Fitting an antibody to a glucose-specific EIIA component

How do you grip a surface where greasy side chains lie among acids? A binder has to cover the hydrophobic groups without crowding them, while giving the charged groups acceptable neighbours. That is the problem posed by this site on the glucose-specific EIIA component of the PTS system from Psittacicella.

Here is the target: MGLLKAIFDFFNKPNETTVTVYAPLSGEVLAIEDVSDIVFSDLILGDGIAIKPDLEQKYVVSPVDGTVVQLYQTQHAVMLSTPPGLNIFIHVGFNTFTLRGQCFNSLVALDQKVKLTEALLEVDFNLIAAKNLETVTPIVVSNLNDKFEIVEKLSAGARVEAGITPIYKIKFKR

And here is our starting antibody Fv: VH: DVQLQESGPSLVKPSQTLSLTCSVTGDSITGKSWSWIRKFPGNRLEYMGYVDKKGSSNYNPSLKSRISITRDTSKNQYYLDLNSVTTEDTATYYCANLGHNYWGQGTLVTVSA VL: DIVLTQSPATLSVTPGNSVSLSCRASQSYLGFAHWYQQKSHESPRLLIKATSTLMSGIPSRFSGSGSGTDFTLSINSVETEDFGMYFCQQYNDYLLTFGGGTKLEIK

Predicted structure:
């Protein structure tokens, strides 16, 4: 191994690749394992956290810079892809598919590029609660594999502000 | 390592209750959800229901009038009771946790007079 | 209610050839599909999580794709150990639903 190669490698190392995921809603953090829906609490759809939203807000905002890769006719969820190809899935409430689109309005289109804090969904949280449905909103990485890990998750009970508070980071494993 | 083992009768008469036990070793059943799935002779799988980490149960609507899933955390076991069985309930029954990909070996239960 | 239709019901293949298995949902709910393999006298084995995420220890000849209501499991260069049943699985609300299965058998 030559000294010149070592010097070259040091100056040409790839930048660290860590994705910071921000709160898409203001509210209180819950551990994803503690939510009432088995599909989320058993990590079937991925790992992350959930937020119990403050009910007076109107918007779910983008937690990352990314691209909309999945939307729903019932408008209660959205999936974003963020470099280097991680999928962030946001699902408003539980059993909210049964509302058949009531309480929801998607503000973005499939394949649309979005910036951190850009509004994704318009939501009537008070009406969801009035229909006796939970408003707890999972935010999970749906395509986590052996190359990635979630780090720096906020603890249950922490307060978060939409578009401002980091909720977890995704780090590449070596 | 975590292991799940189904136990119970292999033969049950029509109109009786089918009762199965899942014994879990290598981990506590507390803090996780635990499911029952069955496979019919035609190779169709049916999700039957689960007991959640709080001990509350949720059932496939097609079975809701006849099914009970319960647990005993002191024995590290959970249970399936299926009432009023018919020959159409003949199947291999699995206990599972789908999120962690834990499955039992399965137990064949035949419902026959 | 969401019904999952898998096709074909039976697929006969010579080892070394590639195949694709189809899963179609009667409506789009969350737009994810999980894929399970079940060999004779064995428990189901999760191959692919959330449409395209290959599980640890599963050979790279398996891949998944799809969105909305249409999902595909692909097996490149089928090996003799791959024969058995394949199930897709989805959920709507709390209910987890399996497809009817595809039997992969030797030609």
């Amino acid at each position: 191994m030559g000294l010149l190669k070592a010097i070259f490698d040091f100056f040409n190392k790839p930048n660290e690749t860590t994705v910071t995921v921000y709160a898409p809603l203001s509210g209180e953090v819950l551990a994803i394992e503690d939510v009432s829906d088995i599909v989320f609490s058993d990590l079937i759809l991925g790992d992350g956290i959930a937020i119990k939203p403050d009910l007076e807000q109107k918007y779910v905002v983008s937690p990352v810079d990314g691209t909309v890769v999945q939307l729903y006719q019932t408008q209660h969820a959205v999936m974003l892809s963020t470099p280097p190809g991680l999928n962030i899935f946001i699902h408003v409430g539980f059993n909210t598919f049964t509302l058949r689109g009531q309480c929801f309005n998607s503000l973005v289109a499939l394949d649309q590029k979005v910036k951190l804090t850009e509004a994704l969904l318009e939501v009537d949280f008070n009406l969801i609660a009035a229909k006796n449905l939970e408003t707890v909103t999972p935010i999970v990485v749906s395509n986590l594999n052996d190359k990635f890990e979630i780090v720096e998750k906020l603890s249950a009970g922490a307060r978060v502000e939409a578009g401002i508070t980091p909720i977890y980071k995704i780090k590449f494993k070596r | 390592d975590v292991q799940l083992q189904e136990s119970g009768p292999s033969l049950v008469k029509p109109s009786q209750t089918l009762s199965l036990t899942c014994s879990v070793t290598g981990d506590s059943i507390t803090g996780k959800s635990w499911s029952w799935i069955r496979k019919f002779p035609g190779n169709r799988l049916e999700y039957m229901g689960y007991v959640d980490k709080k001990g509350s149960s949720n059932y496939n609507p097609s079975l809701k009038s006849r099914i009970s899933i319960t647990r005993d955390t002191s024995k590290n076991q959970y249970y399936l009771d299926l009432n009023s069985v018919t020959t159409e309930d003949t199947a291999t029954y699995y206990c599972a946790n789908l999120g962690h990909n834990y499955w039992g070996q399965g137990t064949l239960v035949t419902v026959s007079a | 209610d969401i019904v999952l239709t898998q096709s074909p019901a039976t697929l006969s293949v010579t080892p070394g050839n590639s195949v694709s298995l189809s899963c179609r949902a009667s409506q789009s709910y969350l737009g994810f599909a999980h894929w399970y393999q079940q060999k004779s006298h064995e428990s189901p084995r999760l191959l692919i999580k959330a449409t395209s995420t290959l599980m640890s220890g599963i050979p790279s000849r398996f891949s998944g794709s799809g969105s909305g209501t249409d999902f595909t499991l692909s097996i490149n260069s089928v090996e003799t150990e791959d024969f058995g049943m394949y199930f897709c699985q989805q959920y709507n609300d709390y209910l987890l639903t399996f497809g009817g299965g595809t039997k992969l058998e030797i030609k």

Numbering runs sequentially along each chain. Every structure and every change in binding is computed, and none has been checked by measurement.

We begin with heavy-chain S to E at position 33, in CDR-H1. On this prediction, the mutation would make binding much weaker. The serine rests against target I38, whereas the glutamate finds no reliable placement. A longer, negative side chain may be unwelcome near target D42. We keep the starting design.

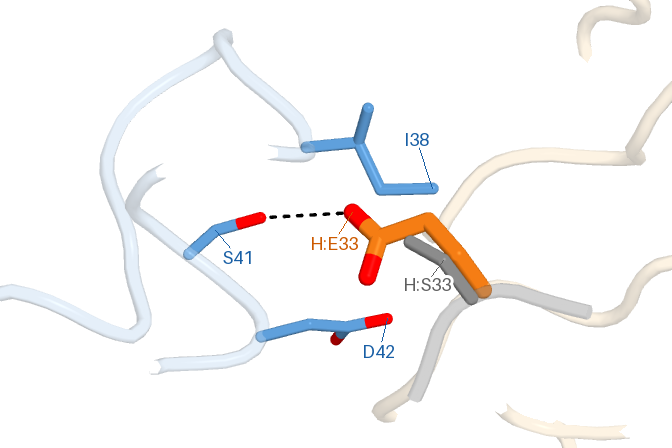
Heavy-chain S to E at position 33 near target I38, S41 and D42, with the old side chain gray, the new one orange and target residues blue. The close-ups each come from a single predicted structure, whose polar contacts are dashed; some don't hold up in repeat predictions, and the text doesn't count them.

Next come light-chain A to I at position 50 and S to R at position 56, both in CDR-L2. Predicted affinity is reduced. Isoleucine packs against target L45 and S142, and arginine forms a salt bridge with target D146. But light-chain L30 loses its backbone hydrogen bond to target Q70, and light-chain F32 leaves target F89. Those losses may outweigh the gains, and we drop the pair.

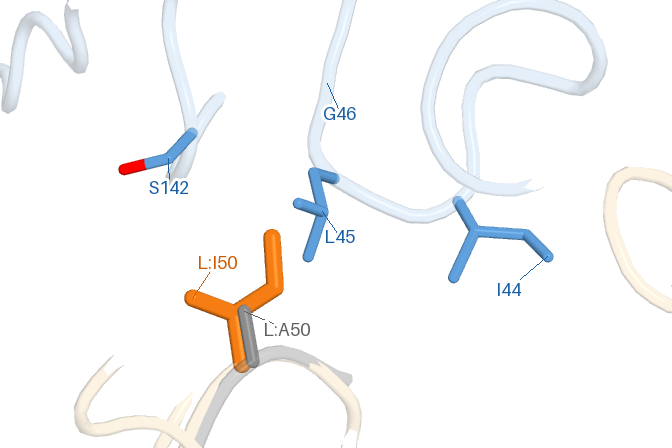
Light-chain A to I at position 50, with target L45 and S142.

When light-chain L to Y at position 30, in CDR-L1, is introduced, predicted binding improves. Leucine packs against target Y72. Tyrosine keeps the backbone hydrogen bond to that residue, but lies against target V39, F40, L45 and H91 and hydrogen-bonds to D37. A ring with a polar tip seems well suited to a hydrophobic patch edged by an acid. This becomes the running best.

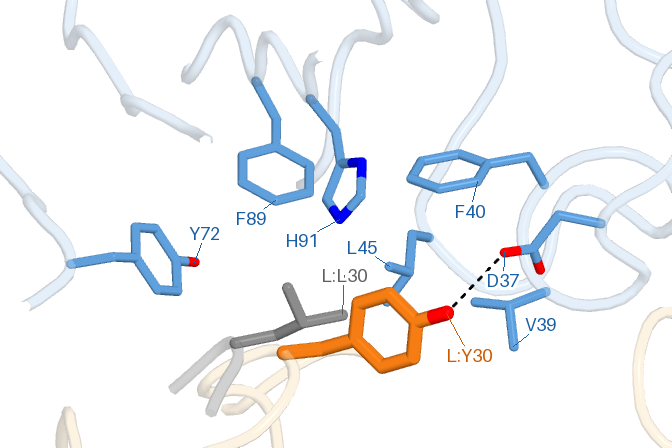
Light-chain L to Y at position 30, with target D37, V39, F40, L45 and H91.

The candidate with light-chain Y to E at position 29 and D to R at position 93 should bind more tightly than the running best. In CDR-L3, the aspartate has no lasting contact, while arginine hydrogen-bonds to target S36 and lies against D37. Glutamate still touches target F97 and adds a backbone hydrogen bond to H76, though it sits near the like charge of D37. Arginine plausibly suits this acidic edge, but we cannot divide the credit. Both are carried forward.

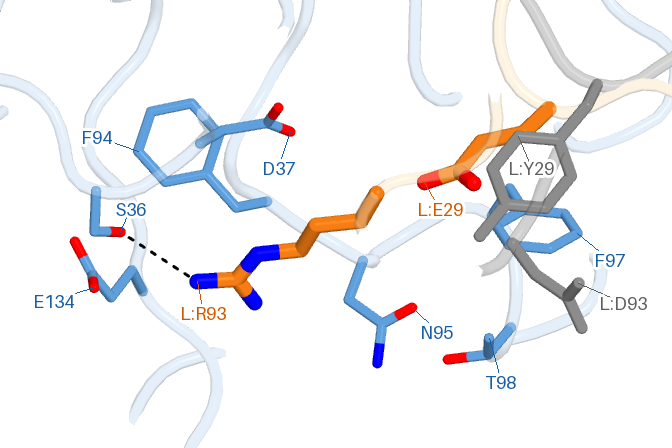
Light-chain Y to E at position 29 and D to R at position 93, with target S36, D37 and F97.

Now take light-chain L to F at position 96, in CDR-L3. On this prediction, binding would be stronger. Leucine makes no steady contact, but phenylalanine reaches target I38 and I44, apparently filling a hydrophobic gap. We keep it.

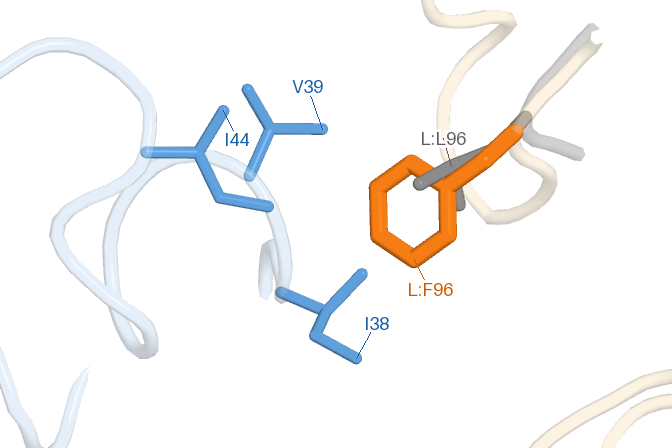
Light-chain L to F at position 96, with target I38, V39 and I44.

Predicted affinity after heavy-chain K to R at position 32, in CDR-H1, is essentially unchanged. Either positive side chain only grazes target D42, and a new hydrogen bond from heavy-chain N97 to that aspartate brings no clear benefit. Lysine stays.

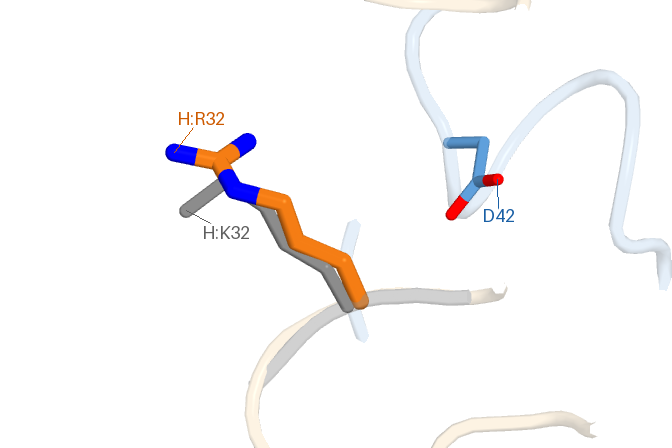
Heavy-chain K to R at position 32, with target D42.

When light-chain K to R at position 49 and A to Y at position 50 go in together, predicted binding weakens. The framework lysine hydrogen-bonds to the backbone of target L43, and arginine loses that bond. Tyrosine packs against target L45, G46, S142 and N143 and bonds to the G46 backbone, yet the larger contact surface does not rescue the pair. Neither is kept.

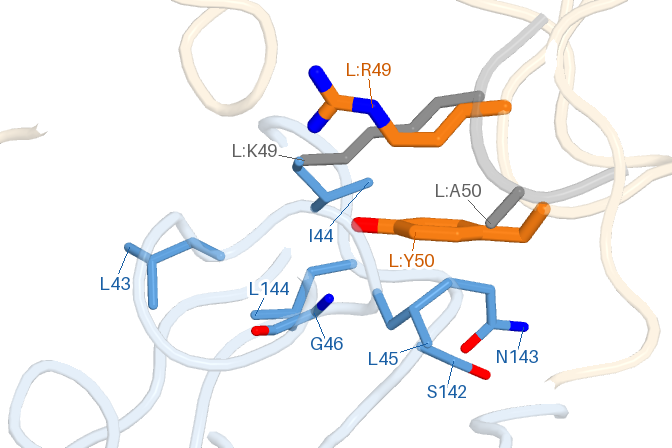
Light-chain K to R at position 49 and A to Y at position 50, with target L43, L45, G46, S142 and N143.

The candidate with light-chain K to S at position 49 and Y to W at position 91 should bind about as well as the running best. Serine also gives up the bond to target L43, while tryptophan, in CDR-L3, adds target L45 to the tyrosine's contacts with V39 and I44. The effects may cancel, or both may be small. The running best stands.

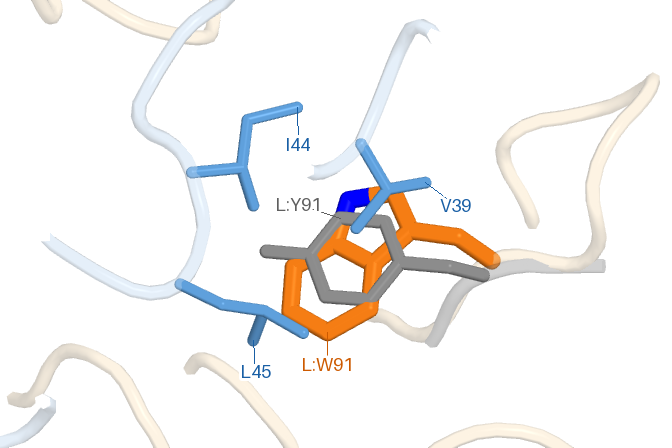
Light-chain Y to W at position 91, with target V39, I44 and L45.

Consider light-chain E to Y at position 29 with K to E at position 49. On this prediction, binding would be much weaker. Tyrosine only brushes target H76 and F97, without the backbone hydrogen bond. At position 49, glutamate cannot donate the lysine's hydrogen bond, and it adds negative charge facing an acidic target. Either mutation could be responsible, and we discard both.

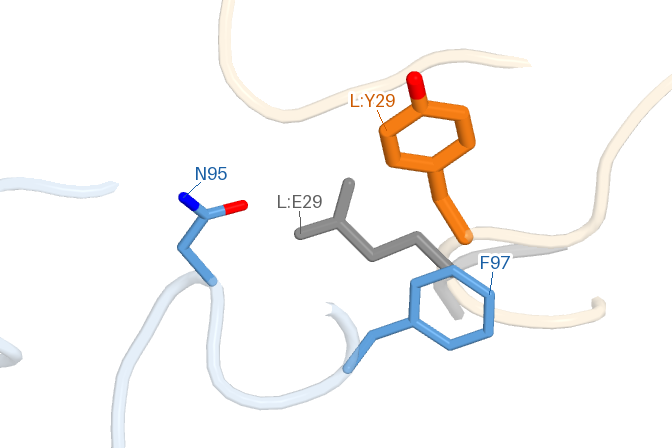
Light-chain E to Y at position 29, with target N95 and F97.

Predicted affinity after light-chain S to I at position 28, in CDR-L1, is about the same. Serine skims target F97, and isoleucine settles against target Y72. This hydrophobic contact seems to add little, so serine remains.

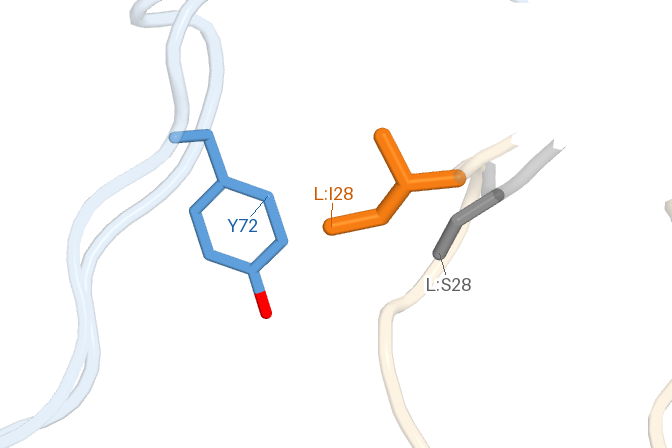
Light-chain S to I at position 28, with target Y72.

When heavy-chain N to H at position 97, in CDR-H3, is introduced with light-chain Y to P at position 30, predicted binding weakens. Histidine loses the asparagine's faint touch on target D42. Proline retains the backbone bond to target Y72 but none of the tyrosine's side-chain contacts, which is the likelier cost. Neighbouring contacts rearrange too, and we reject the pair.

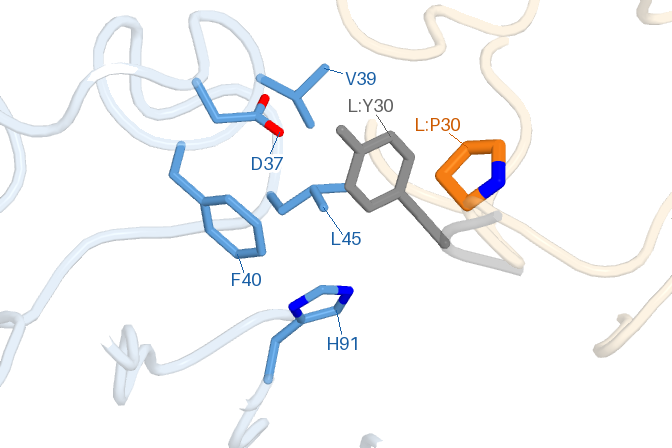
Light-chain Y to P at position 30, with target D37, V39, F40, L45 and H91.

The candidate with light-chain F to W at position 32, in CDR-L1, should bind far less tightly than the running best. Both rings touch target L45, M79, F89 and S142, so the contacts do not explain the drop. Perhaps the larger indole fits this pocket poorly. Phenylalanine stays.

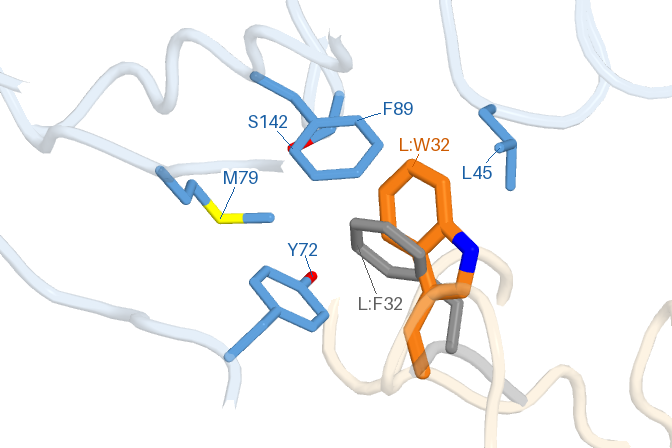
Light-chain F to W at position 32, with target L45, M79, F89 and S142.

Now we pair light-chain Y to A at position 30 with R to F at position 93. On this prediction, binding would be much weaker. Alanine keeps only the backbone bond to target Y72, vacating the hydrophobic patch. Phenylalanine packs against target D37, N95 and F97, where arginine is by now making only light contact, but it removes a positive charge beside an acid. Both could contribute, and neither is kept.

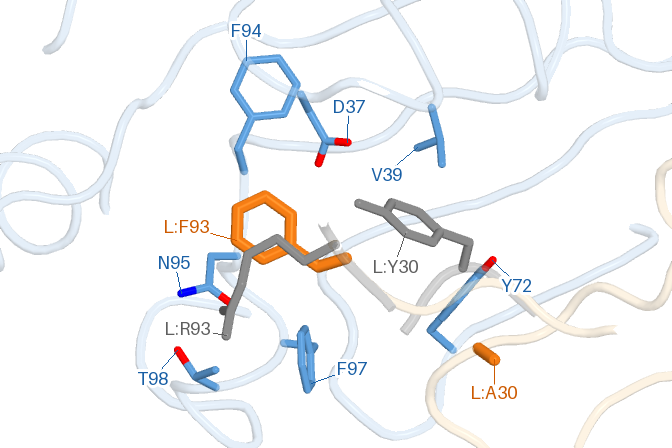
Light-chain Y to A at position 30 and R to F at position 93, with target D37, V39, Y72, N95 and F97.

Predicted affinity after heavy-chain L to A at position 98, in CDR-H3, and light-chain Y to P at position 91 is improved. Alanine packs against target D42, where leucine has no steady contact. Proline preserves the contacts with target V39 and I44, and light-chain F96 now reaches V39 as well. Smaller side chains may let the surfaces settle together, although neither mutation is tested alone. This is the new running best.

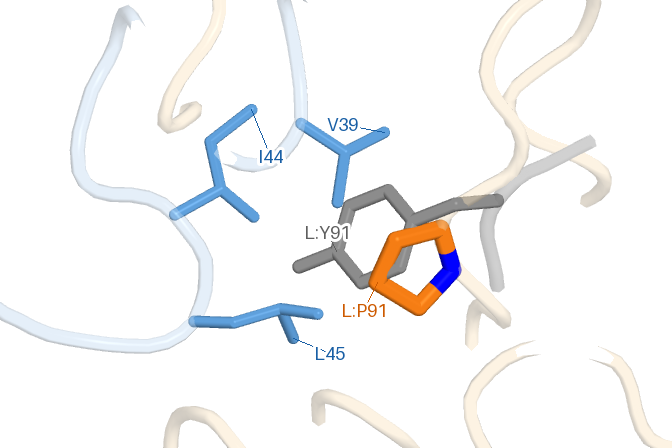
Light-chain Y to P at position 91, with target V39, I44 and L45.

When light-chain E to W at position 29 and A to Y at position 50 are introduced, predicted binding weakens. Tryptophan touches target F97 but loses the backbone bond to H76. Tyrosine again makes broad contact, bonding to the backbone of target I44 and G46, while light-chain H34 loses its hold on I44. The added bulk may displace useful contacts. We keep neither.

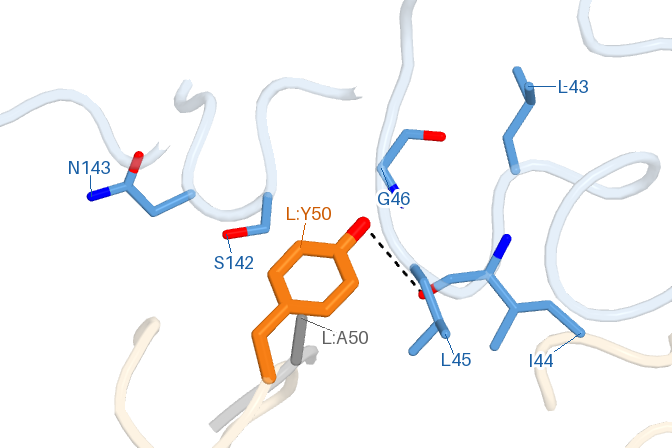
Light-chain A to Y at position 50, with target I44, L45, G46, S142 and N143.

The candidate with heavy-chain K to Y at position 54, in CDR-H2, and light-chain E to P at position 29 should bind more tightly than the running best. Tyrosine just brushes target E33 and D34, where lysine has no steady contact. Proline keeps the backbone bond to target H76 and the packing on F97, while removing an acid and perhaps steadying the loop. Elsewhere, light-chain R93 bonds to the backbone of target S36 and light-chain Y94 meets target N95, though heavy-chain K53 loses a salt bridge to target D42 and light-chain Y30 leaves target H91. The credit cannot be separated, and both mutations are kept.

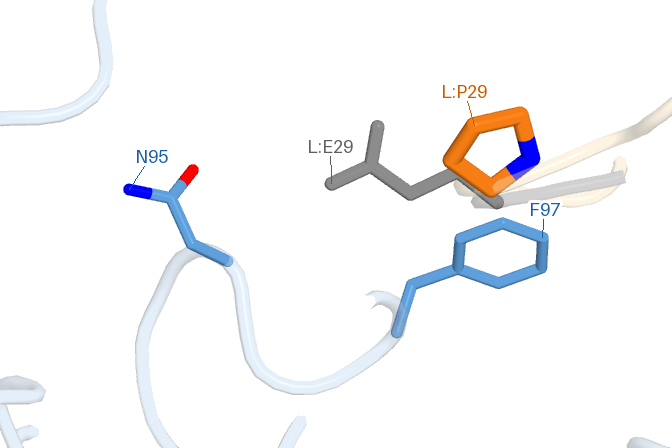
Light-chain E to P at position 29, with target N95 and F97.

That candidate is our overall best, with a confidently modelled interface and predicted binding far stronger than at the start. It carries heavy-chain Y54 and A98, and light-chain P29, Y30, P91, R93 and F96.

Here is its sequence: VH: DVQLQESGPSLVKPSQTLSLTCSVTGDSITGKSWSWIRKFPGNRLEYMGYVDKYGSSNYNPSLKSRISITRDTSKNQYYLDLNSVTTEDTATYYCANAGHNYWGQGTLVTVSA VL: DIVLTQSPATLSVTPGNSVSLSCRASQSPYGFAHWYQQKSHESPRLLIKATSTLMSGIPSRFSGSGSGTDFTLSINSVETEDFGMYFCQQPNRYLFTFGGGTKLEIK

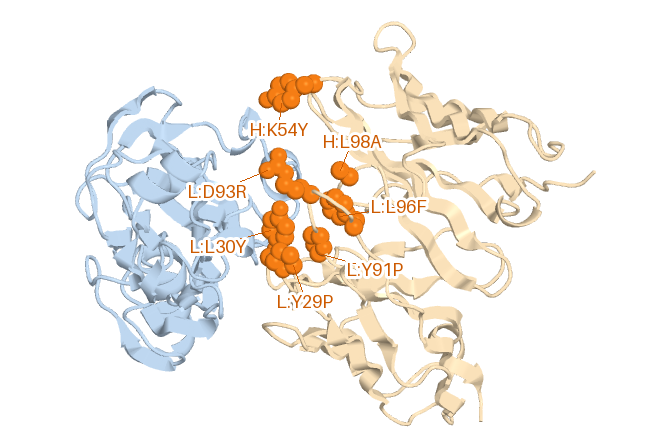
The final complex, with the target pale blue, the binder pale orange and side chains that differ from the start as orange spheres.

So what does this target want? The predictions favor well-fitted aromatic rings on the light chain: tyrosine at position 30, spanning target V39, F40 and L45 and bonding to D37; phenylalanine at 32, against target L45, M79 and F89; and phenylalanine at 96, over target I38, V39 and I44. Around them, the CDR-L1 backbone bonds to target Q70, Y72 and H76. With less certainty, because these mutations come in pairs, they favor proline at light-chain 29 and 91, arginine at light-chain 93 beside target D37, and tyrosine at heavy-chain 54. Next to target D42, small side chains appear to suit, namely heavy-chain S33 and A98.

The predictions argue against glutamate at heavy-chain 33 and tryptophan at light-chain 32. On paired evidence, they also discourage removing the ring at light-chain 30, placing an acid at light-chain 49, and adding bulk at light-chain 50, where extra contacts repeatedly come with weaker predicted binding.